User: What is the target, and where does the binder sit on it?

Target sequence: MTRDGYRDKGIVRAIEWLKLHYDEPLHVAQLAQLSGMASSTLHHNFRKLTGTSPVQYQKSLRLQAARSLMLTERVDVNTAALRVGYESVAQFGREYARRFGAPPSRDIRYARETGGRRD

Starting binder: SRREAFEELKRRYAESGGNPESRITALRQAYRMYRRLKAAADSETEEGRRLMAELREYISALERA

Predicted structure:
Amino acid sequence: MTRDGYRDKGIVRAIEWLKLHYDEPLHVAQLAQLSGMASSTLHHNFRKLTGTSPVQYQKSLRLQAARSLMLTERVDVNTAALRVGYESVAQFGREYARRFGAPPSRDIRYARETGGRRD
Amino acid sequence: SRREAFEELKRRYAESGGNPESRITALRQAYRMYRRLKAAADSETEEGRRLMAELREYISALERA
């Protein structure tokens, strides 16, 4: 296995772990250990492969999962925020709006009015 | 103990009468307990597994309330 292939495999393990555990507090040292790297090396290689940081990757996973919960399971905004790992619903709302362009309630209403399609 | 903290969480929510603010507060605390337990040293003990199952059930009940 090449040095780049070894590093890519470690980052893939980190991504898979994040996809299963995004609702938990992120401990970068644990993620680095899982990937077989020091924390600084993890940060560099994670960004190199994914274009973003582990923290921002987790945030994206949380926000996307919350949106799905609200759309498909009709989970209310407060419950969706808590379920995906936010402890502050206010912070969730701000980060959601930054990511999706509108507050949760407005975004969900728009998505339902367009039949869930975004062209 | 974690068991004692969980029993107190349930007691406080029951004492509140279950109003919407208390429901969200209880949910926040229950998710926090569940995540801490899940991350803490595997939770592979029989008591740890039992407590996690009880927390999952309680969280589901709060979500439906």

Expert: The target is an AraC/XylS-type helix-turn-helix domain protein from Pseudomonas syringae group genomospecies 3. Its site combines a loop around D23 and E24 with the stretch from D76 to V89, which includes the helical residues N78, T79, L82 and R83. The binder, a 65-residue minibinder, meets it with its second and third helices. Every structure and every verdict on binding here comes from computation, not from experimental measurement.

User: The first variant is R50A. The binder's R50, in helix 3, has no lasting contact with the target. What does the edit do?

Expert: It ranks about the same, so the starting design remains the current lead. A50 is also out of contact, and the long, charged side chain appears dispensable for the modelled interface.

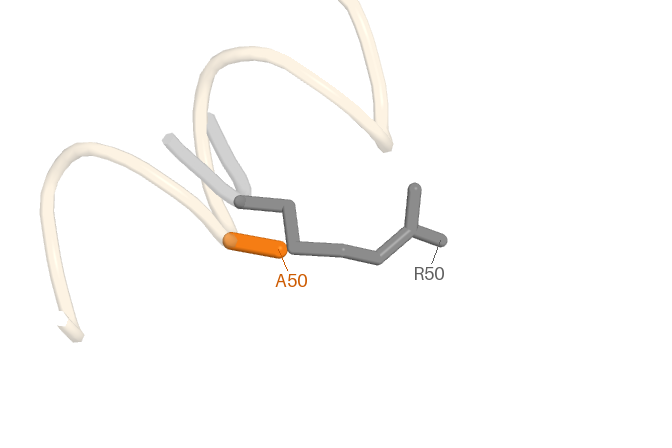
The R50A edit, with the old side chain in gray and the new one in orange; target residues, blue in these close-ups, are too distant to be drawn here. Each close-up shows one of several predicted models, with close polar atoms joined by dashes; the text goes by what most predictions agree on, which may be fewer bonds.

User: What about I24Y with E63V? The binder's I24, in helix 2, rests against target N78. Its E63, in helix 3, lies against target T79 and forms a salt bridge with R83.

Expert: The pair ranks worse and is dropped. The prediction cannot place this binder with confidence. Tyrosine adds bulk and valine cannot form a salt bridge, so either could be responsible, and this variant cannot separate them.

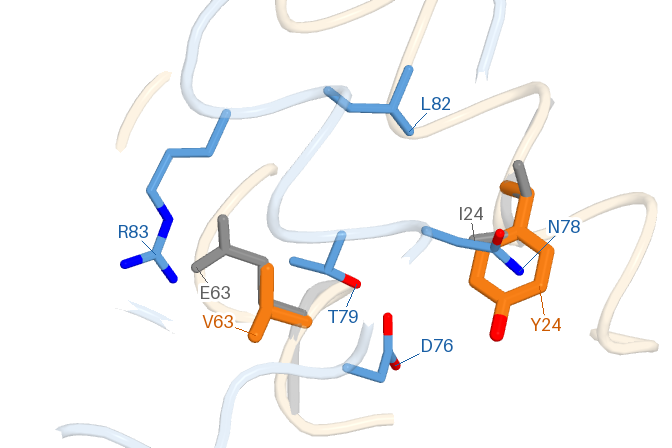
I24Y and E63V laid onto the earlier pose, with target D76, N78, T79, L82 and R83.

User: Suppose I24M comes with L27I. Both are in binder helix 2, where I24 touches target N78 and L27 touches target L82.

Expert: That variant ranks worse than the current lead, which stays. Its position on the target is uncertain. Both edits keep hydrophobic side chains, which suggests that shape matters somewhere on this patch, though neither can be singled out.

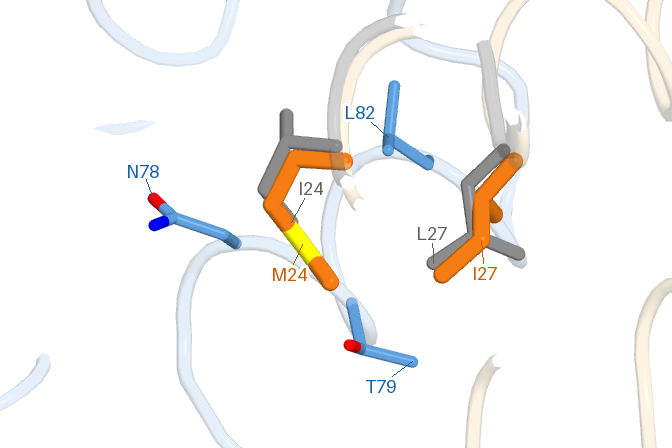
I24M and L27I laid onto the earlier pose, beside target N78, T79 and L82.

User: How does A39Q fare? The binder's A39 is in helix 2 and makes no regular contact with the target.

Expert: It ranks better and becomes the current lead. Q39 lies against target E24 and hydrogen-bonds to it, as well as to the backbone of target P25. Glutamine has the reach and the polar amide that alanine lacks, so it probably helps by extending the interface along this loop.

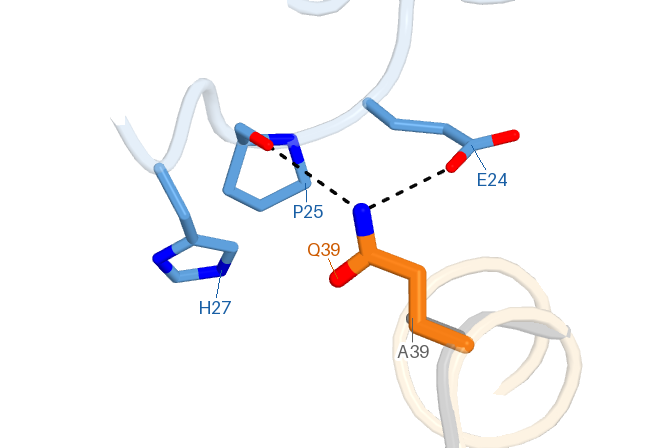
A39Q with target E24, P25 and H27.

User: And R35N? In helix 2, the binder's R35 hydrogen-bonds to the backbone of target D23, L82 and R83, lies against D23 and E24, and forms a salt bridge with D23.

Expert: This ranks far worse and is set aside. No reliable pose emerges. Arginine links both parts of the site through a long side chain whose positive tip donates hydrogen bonds in several directions. Asparagine is short and neutral, and is unlikely to span that gap.

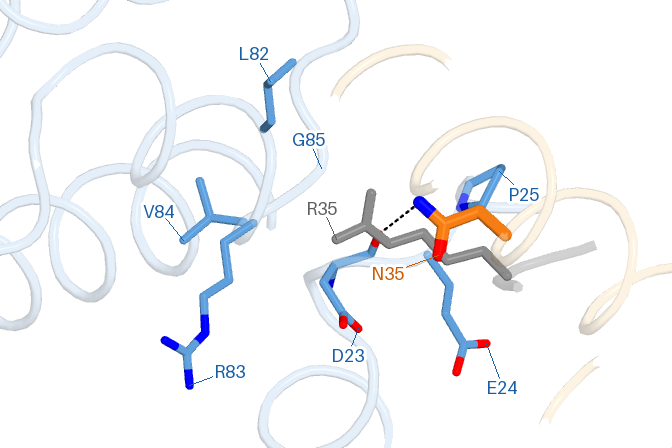
R35N among target D23, E24, P25, L82, R83, V84 and G85.

User: What happens with S1G, at the binder's loop-like start, where serine does not engage the target?

Expert: The variant ranks better, so the current lead now carries S1G and A39Q. G1 does not engage the target either, and binder R35 stops resting against target E24. The contacts do not explain the gain.

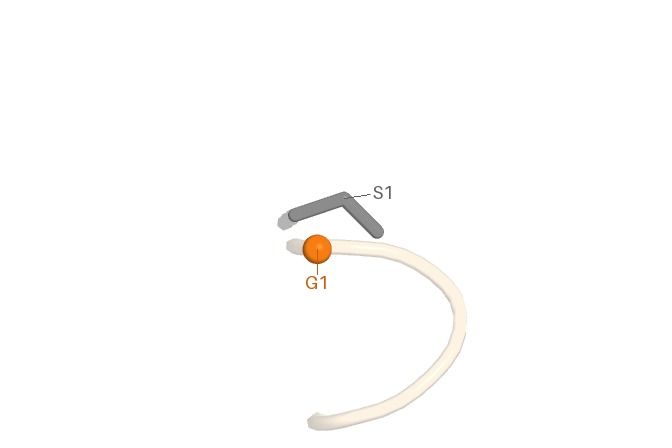
S1G, with no target residue near enough to draw.

User: Now take L27F. In the current lead, the binder's L27 nestles against target T79 and L82.

Expert: Phenylalanine there ranks far worse, and leucine stays. The model no longer settles on a trustworthy arrangement of the two proteins. Leucine seems to match the shape of this spot, and a larger, rigid ring may not fit, hydrophobic though it is.

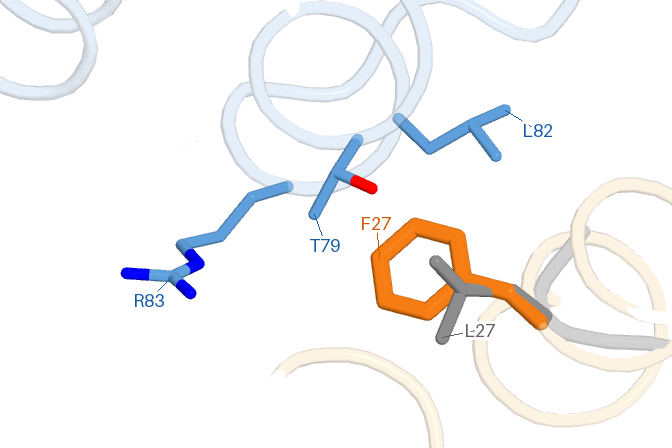
L27F laid onto the earlier pose, with target T79, L82 and R83.

User: What does E63K do, given that the binder's E63 touches target T79 and pairs with R83?

Expert: It ranks far worse and is not kept. The binder's placement becomes unreliable. The likely cause is the loss of the acid that pairs with target R83, and lysine would also bring a positive charge toward that arginine.

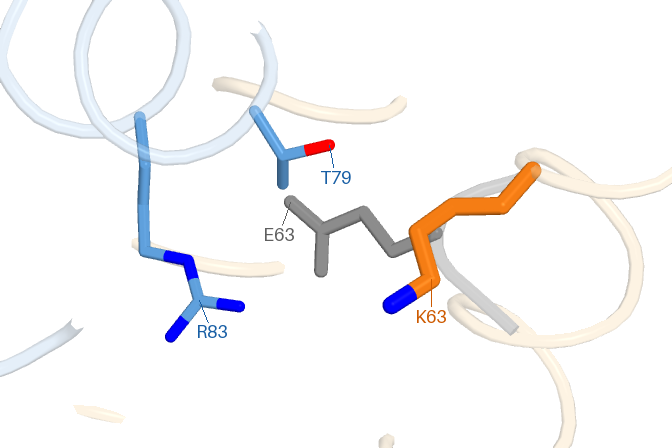
E63K with target T79 and R83.

User: And K38E? The binder's K38, in helix 2, runs alongside target E24 and forms a salt bridge with it.

Expert: Against the current lead, it ranks far worse, so K38 is retained. The prediction offers no dependable complex. The edit presumably removes a useful charge pair and sets an acid beside a loop that already carries target D23 and E24.

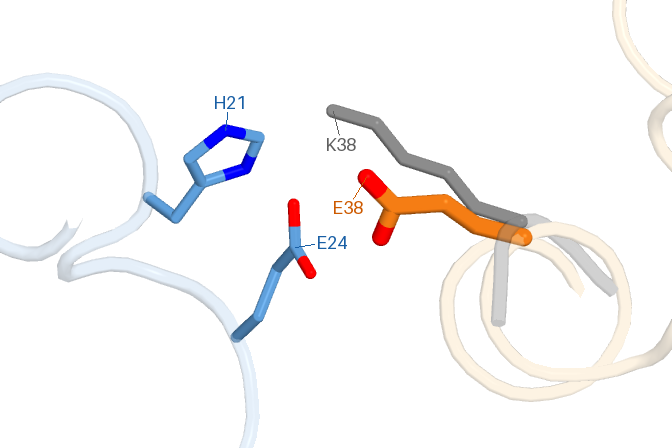
K38E laid onto the earlier pose, with target H21 and E24.

User: How about P20E? The binder's P20 sits in helix 2 without a persistent target contact.

Expert: P20E ranks better and joins the current lead. E20 comes close to target D76, a like charge that would normally be unfavorable, while binder I24 gains contact with target L82. Replacing proline may let the start of the helix settle differently, but the contacts give no clear explanation.

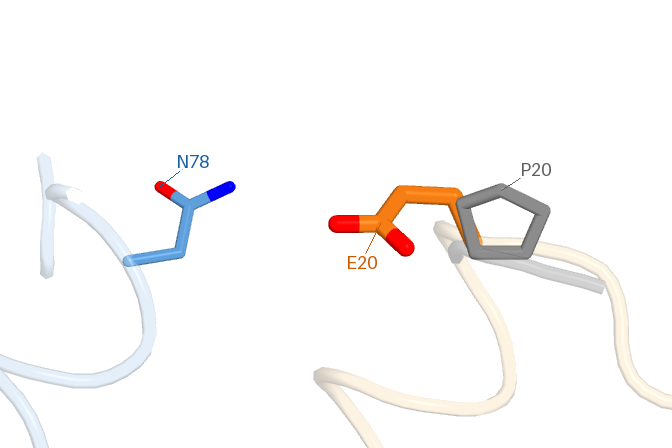
P20E beside target N78.

User: What if the binder's K38, still lying against target E24 and paired with its charge, is changed by K38L?

Expert: The result ranks far worse, and the current lead is unchanged. L38 only grazes target E24. Since a neutral side chain loses ground just as an acidic one does, repulsion cannot be the whole story. The position seems to need lysine's positive charge and reach.

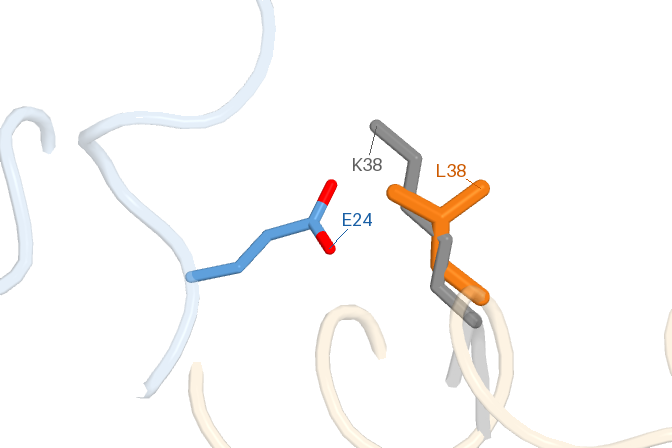
K38L with target E24.

User: Consider I24V with R36A, both in binder helix 2. I24 now touches target N78 and L82, while R36 has no sustained contact.

Expert: Together they rank better, and both pass into the current lead. V24 keeps the contact with target N78 but not L82, and A36 stays off the interface. Elsewhere, binder E20 gains a hydrogen bond to target N78, and binder R28 comes to rest against target E87. The smaller valine may let the helix seat differently, but neither edit is tested alone, so the credit belongs to the pair.

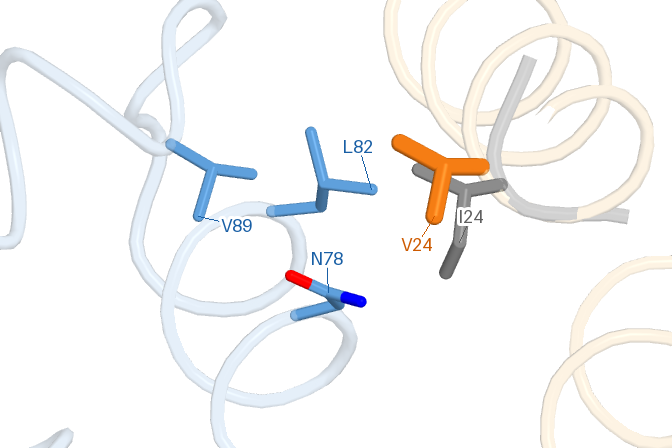
I24V with target N78, L82 and V89.

User: What about E63V by itself? The binder's E63 still has its contact with target T79 and its salt bridge to R83.

Expert: Alone, it ranks far worse and is discarded. No convincing pose is found. With both valine and lysine faring badly, the simplest reading is that target R83 needs an acidic partner. This edit could account for the earlier loss alongside I24Y, which leaves the tyrosine's own effect unknown.

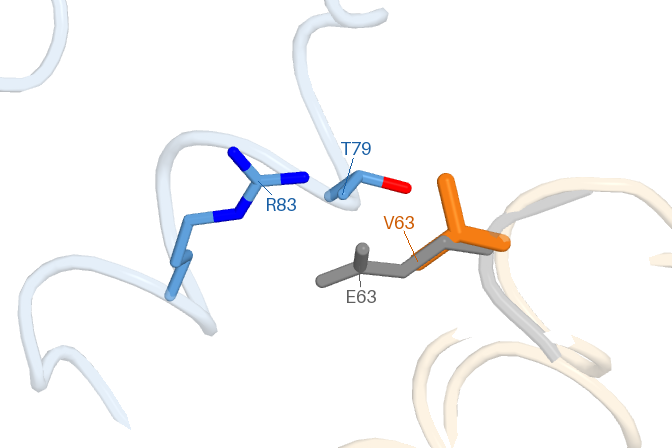
E63V laid onto the earlier pose, with target T79 and R83.

User: How does Y31F with R35E turn out? The binder's Y31, in helix 2, lies against target L82 and R83. Its R35 keeps the backbone hydrogen bonds and the D23 salt bridge, and touches target D23, E24 and P25.

Expert: The combination ranks far worse, and neither edit is carried forward. Where this binder would sit is unclear. R35E is the natural suspect, because glutamate would face an acidic loop and cannot donate arginine's hydrogen bonds, and R35N also costs heavily. Still, the effect of removing the tyrosine's hydroxyl is not isolated.

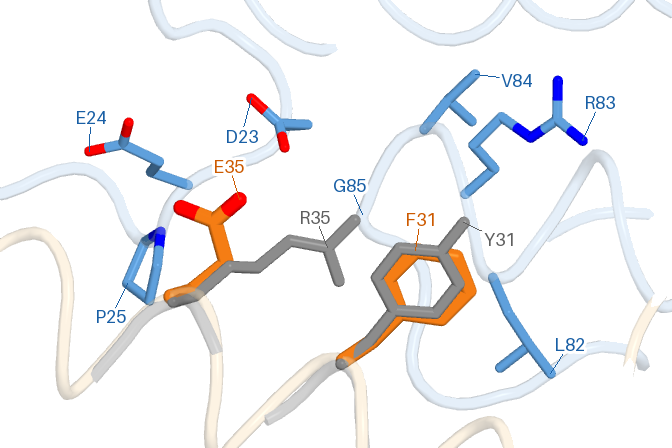
Y31F and R35E laid onto the earlier pose, with target D23, E24, P25, L82, R83, V84 and G85.

User: And Q29D? The binder's Q29 is in helix 2 but has no consistent partner on the target.

Expert: The ranking is essentially unchanged, so the current lead keeps Q29. D29 finds no partner either. An added negative charge seems tolerated on this helix when it stays clear of the target.

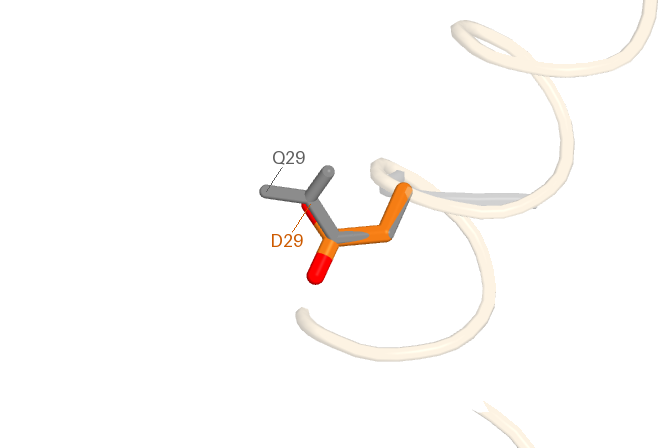
Q29D, with no target residue close enough to show.

User: What does M33Q do? The binder's M33, also in helix 2, does not hold any contact with the target.

Expert: It ranks roughly level with the current lead and is not adopted. Q33 is likewise outside the interface, which is probably why trading a hydrophobic side chain for a polar one matters little.

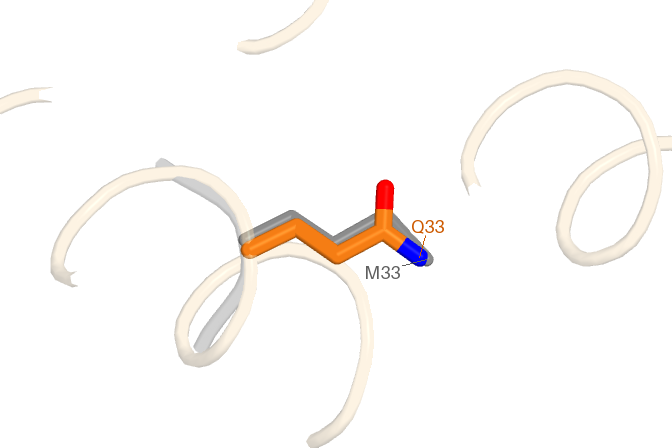
M33Q, with no target residue within drawing range.

User: How about E54D, in binder helix 3, where the glutamate makes no stable target contact?

Expert: There is no real change in rank, and E54 stays. Aspartate keeps the charge on a shorter side chain and has no target contact to gain or lose in this model.

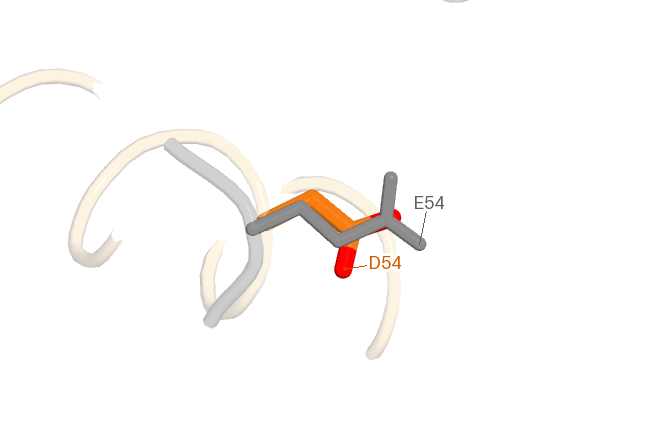
E54D, with no nearby target residue to display.

User: What happens with L27I alone? The binder's L27 still sits against target T79 and L82.

Expert: That ranks far worse, so the current lead keeps leucine. The binder adopts a different pose, in which I27 merely brushes target R83. Isoleucine is the same size as leucine but branches nearer the backbone. Together with L27F, this points to a need for leucine's particular shape. It may also explain the earlier loss with I24M, whose own effect stays unresolved.

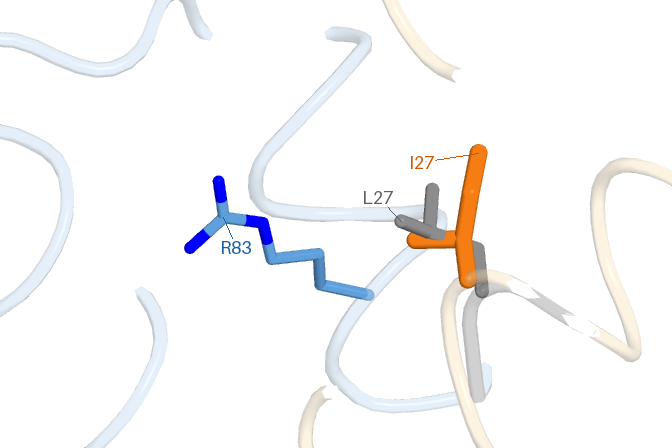
L27I with the old binder laid onto the new pose, beside target R83.

User: And E44Q? The binder's E44 is in a loop and has no enduring contact with the target.

Expert: This variant ranks about the same, leaving the current lead in place. Q44 also stays out of contact, so the charge here appears to matter little to the interface.

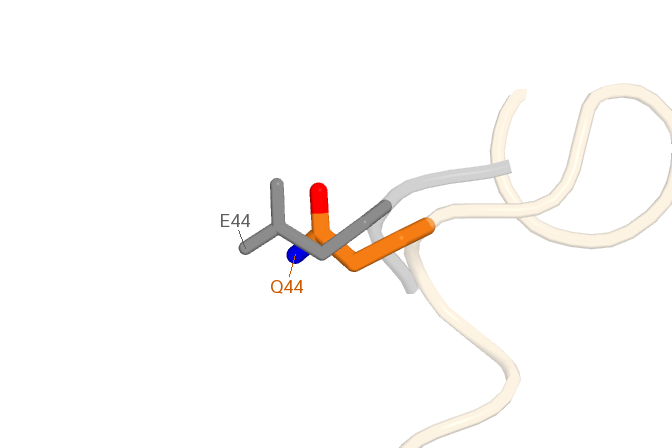
E44Q, with no target residue in range to be drawn.

User: Which design is best overall, and what does this target want from a binder?

Expert: The best carries S1G, P20E, I24V, R36A and A39Q. It ranks far better than the starting design, and its interface is predicted with confidence.

Final binder: GRREAFEELKRRYAESGGNEESRVTALRQAYRMYRALKQAADSETEEGRRLMAELREYISALERA

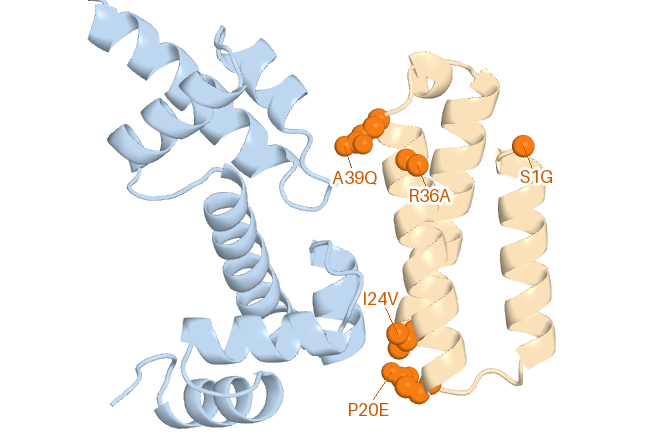
The whole final complex, with the target in pale blue, the binder in pale orange and the side chains that differ from the start as orange spheres.

The predictions favor a hydrophobic center with matched charges around it, mostly presented by binder helix 2. At the center, binder L27 fits against target T79 and L82, with Y31 against target L82 and R83. Toward the target's acidic loop, they favor long, positive side chains: binder R35 to pair with target D23 and reach the backbone of both parts of the site, and K38 to pair with target E24. Binder Q39 adds a neutral amide that, in the final model, hydrogen-bonds to target E24, H27 and the backbone of P25. From helix 3, the acidic E63 answers target R83.

Binder E20 and V24 meet target N78, although the reasons for their place in the best design are less certain. Binder R23 pairs with target D76 and hydrogen-bonds to T79, R28 touches target L82 and E87, and R32 pairs with E87. These arginines are never edited, so their importance is inferred from contacts alone.

The predictions disfavor a ring or a branch near the backbone at binder position 27, and removing or reversing the charge at 35, 38 or 63. The edits at binder positions 29, 33, 44, 50 and 54, all off the interface, leave predicted binding about where it is.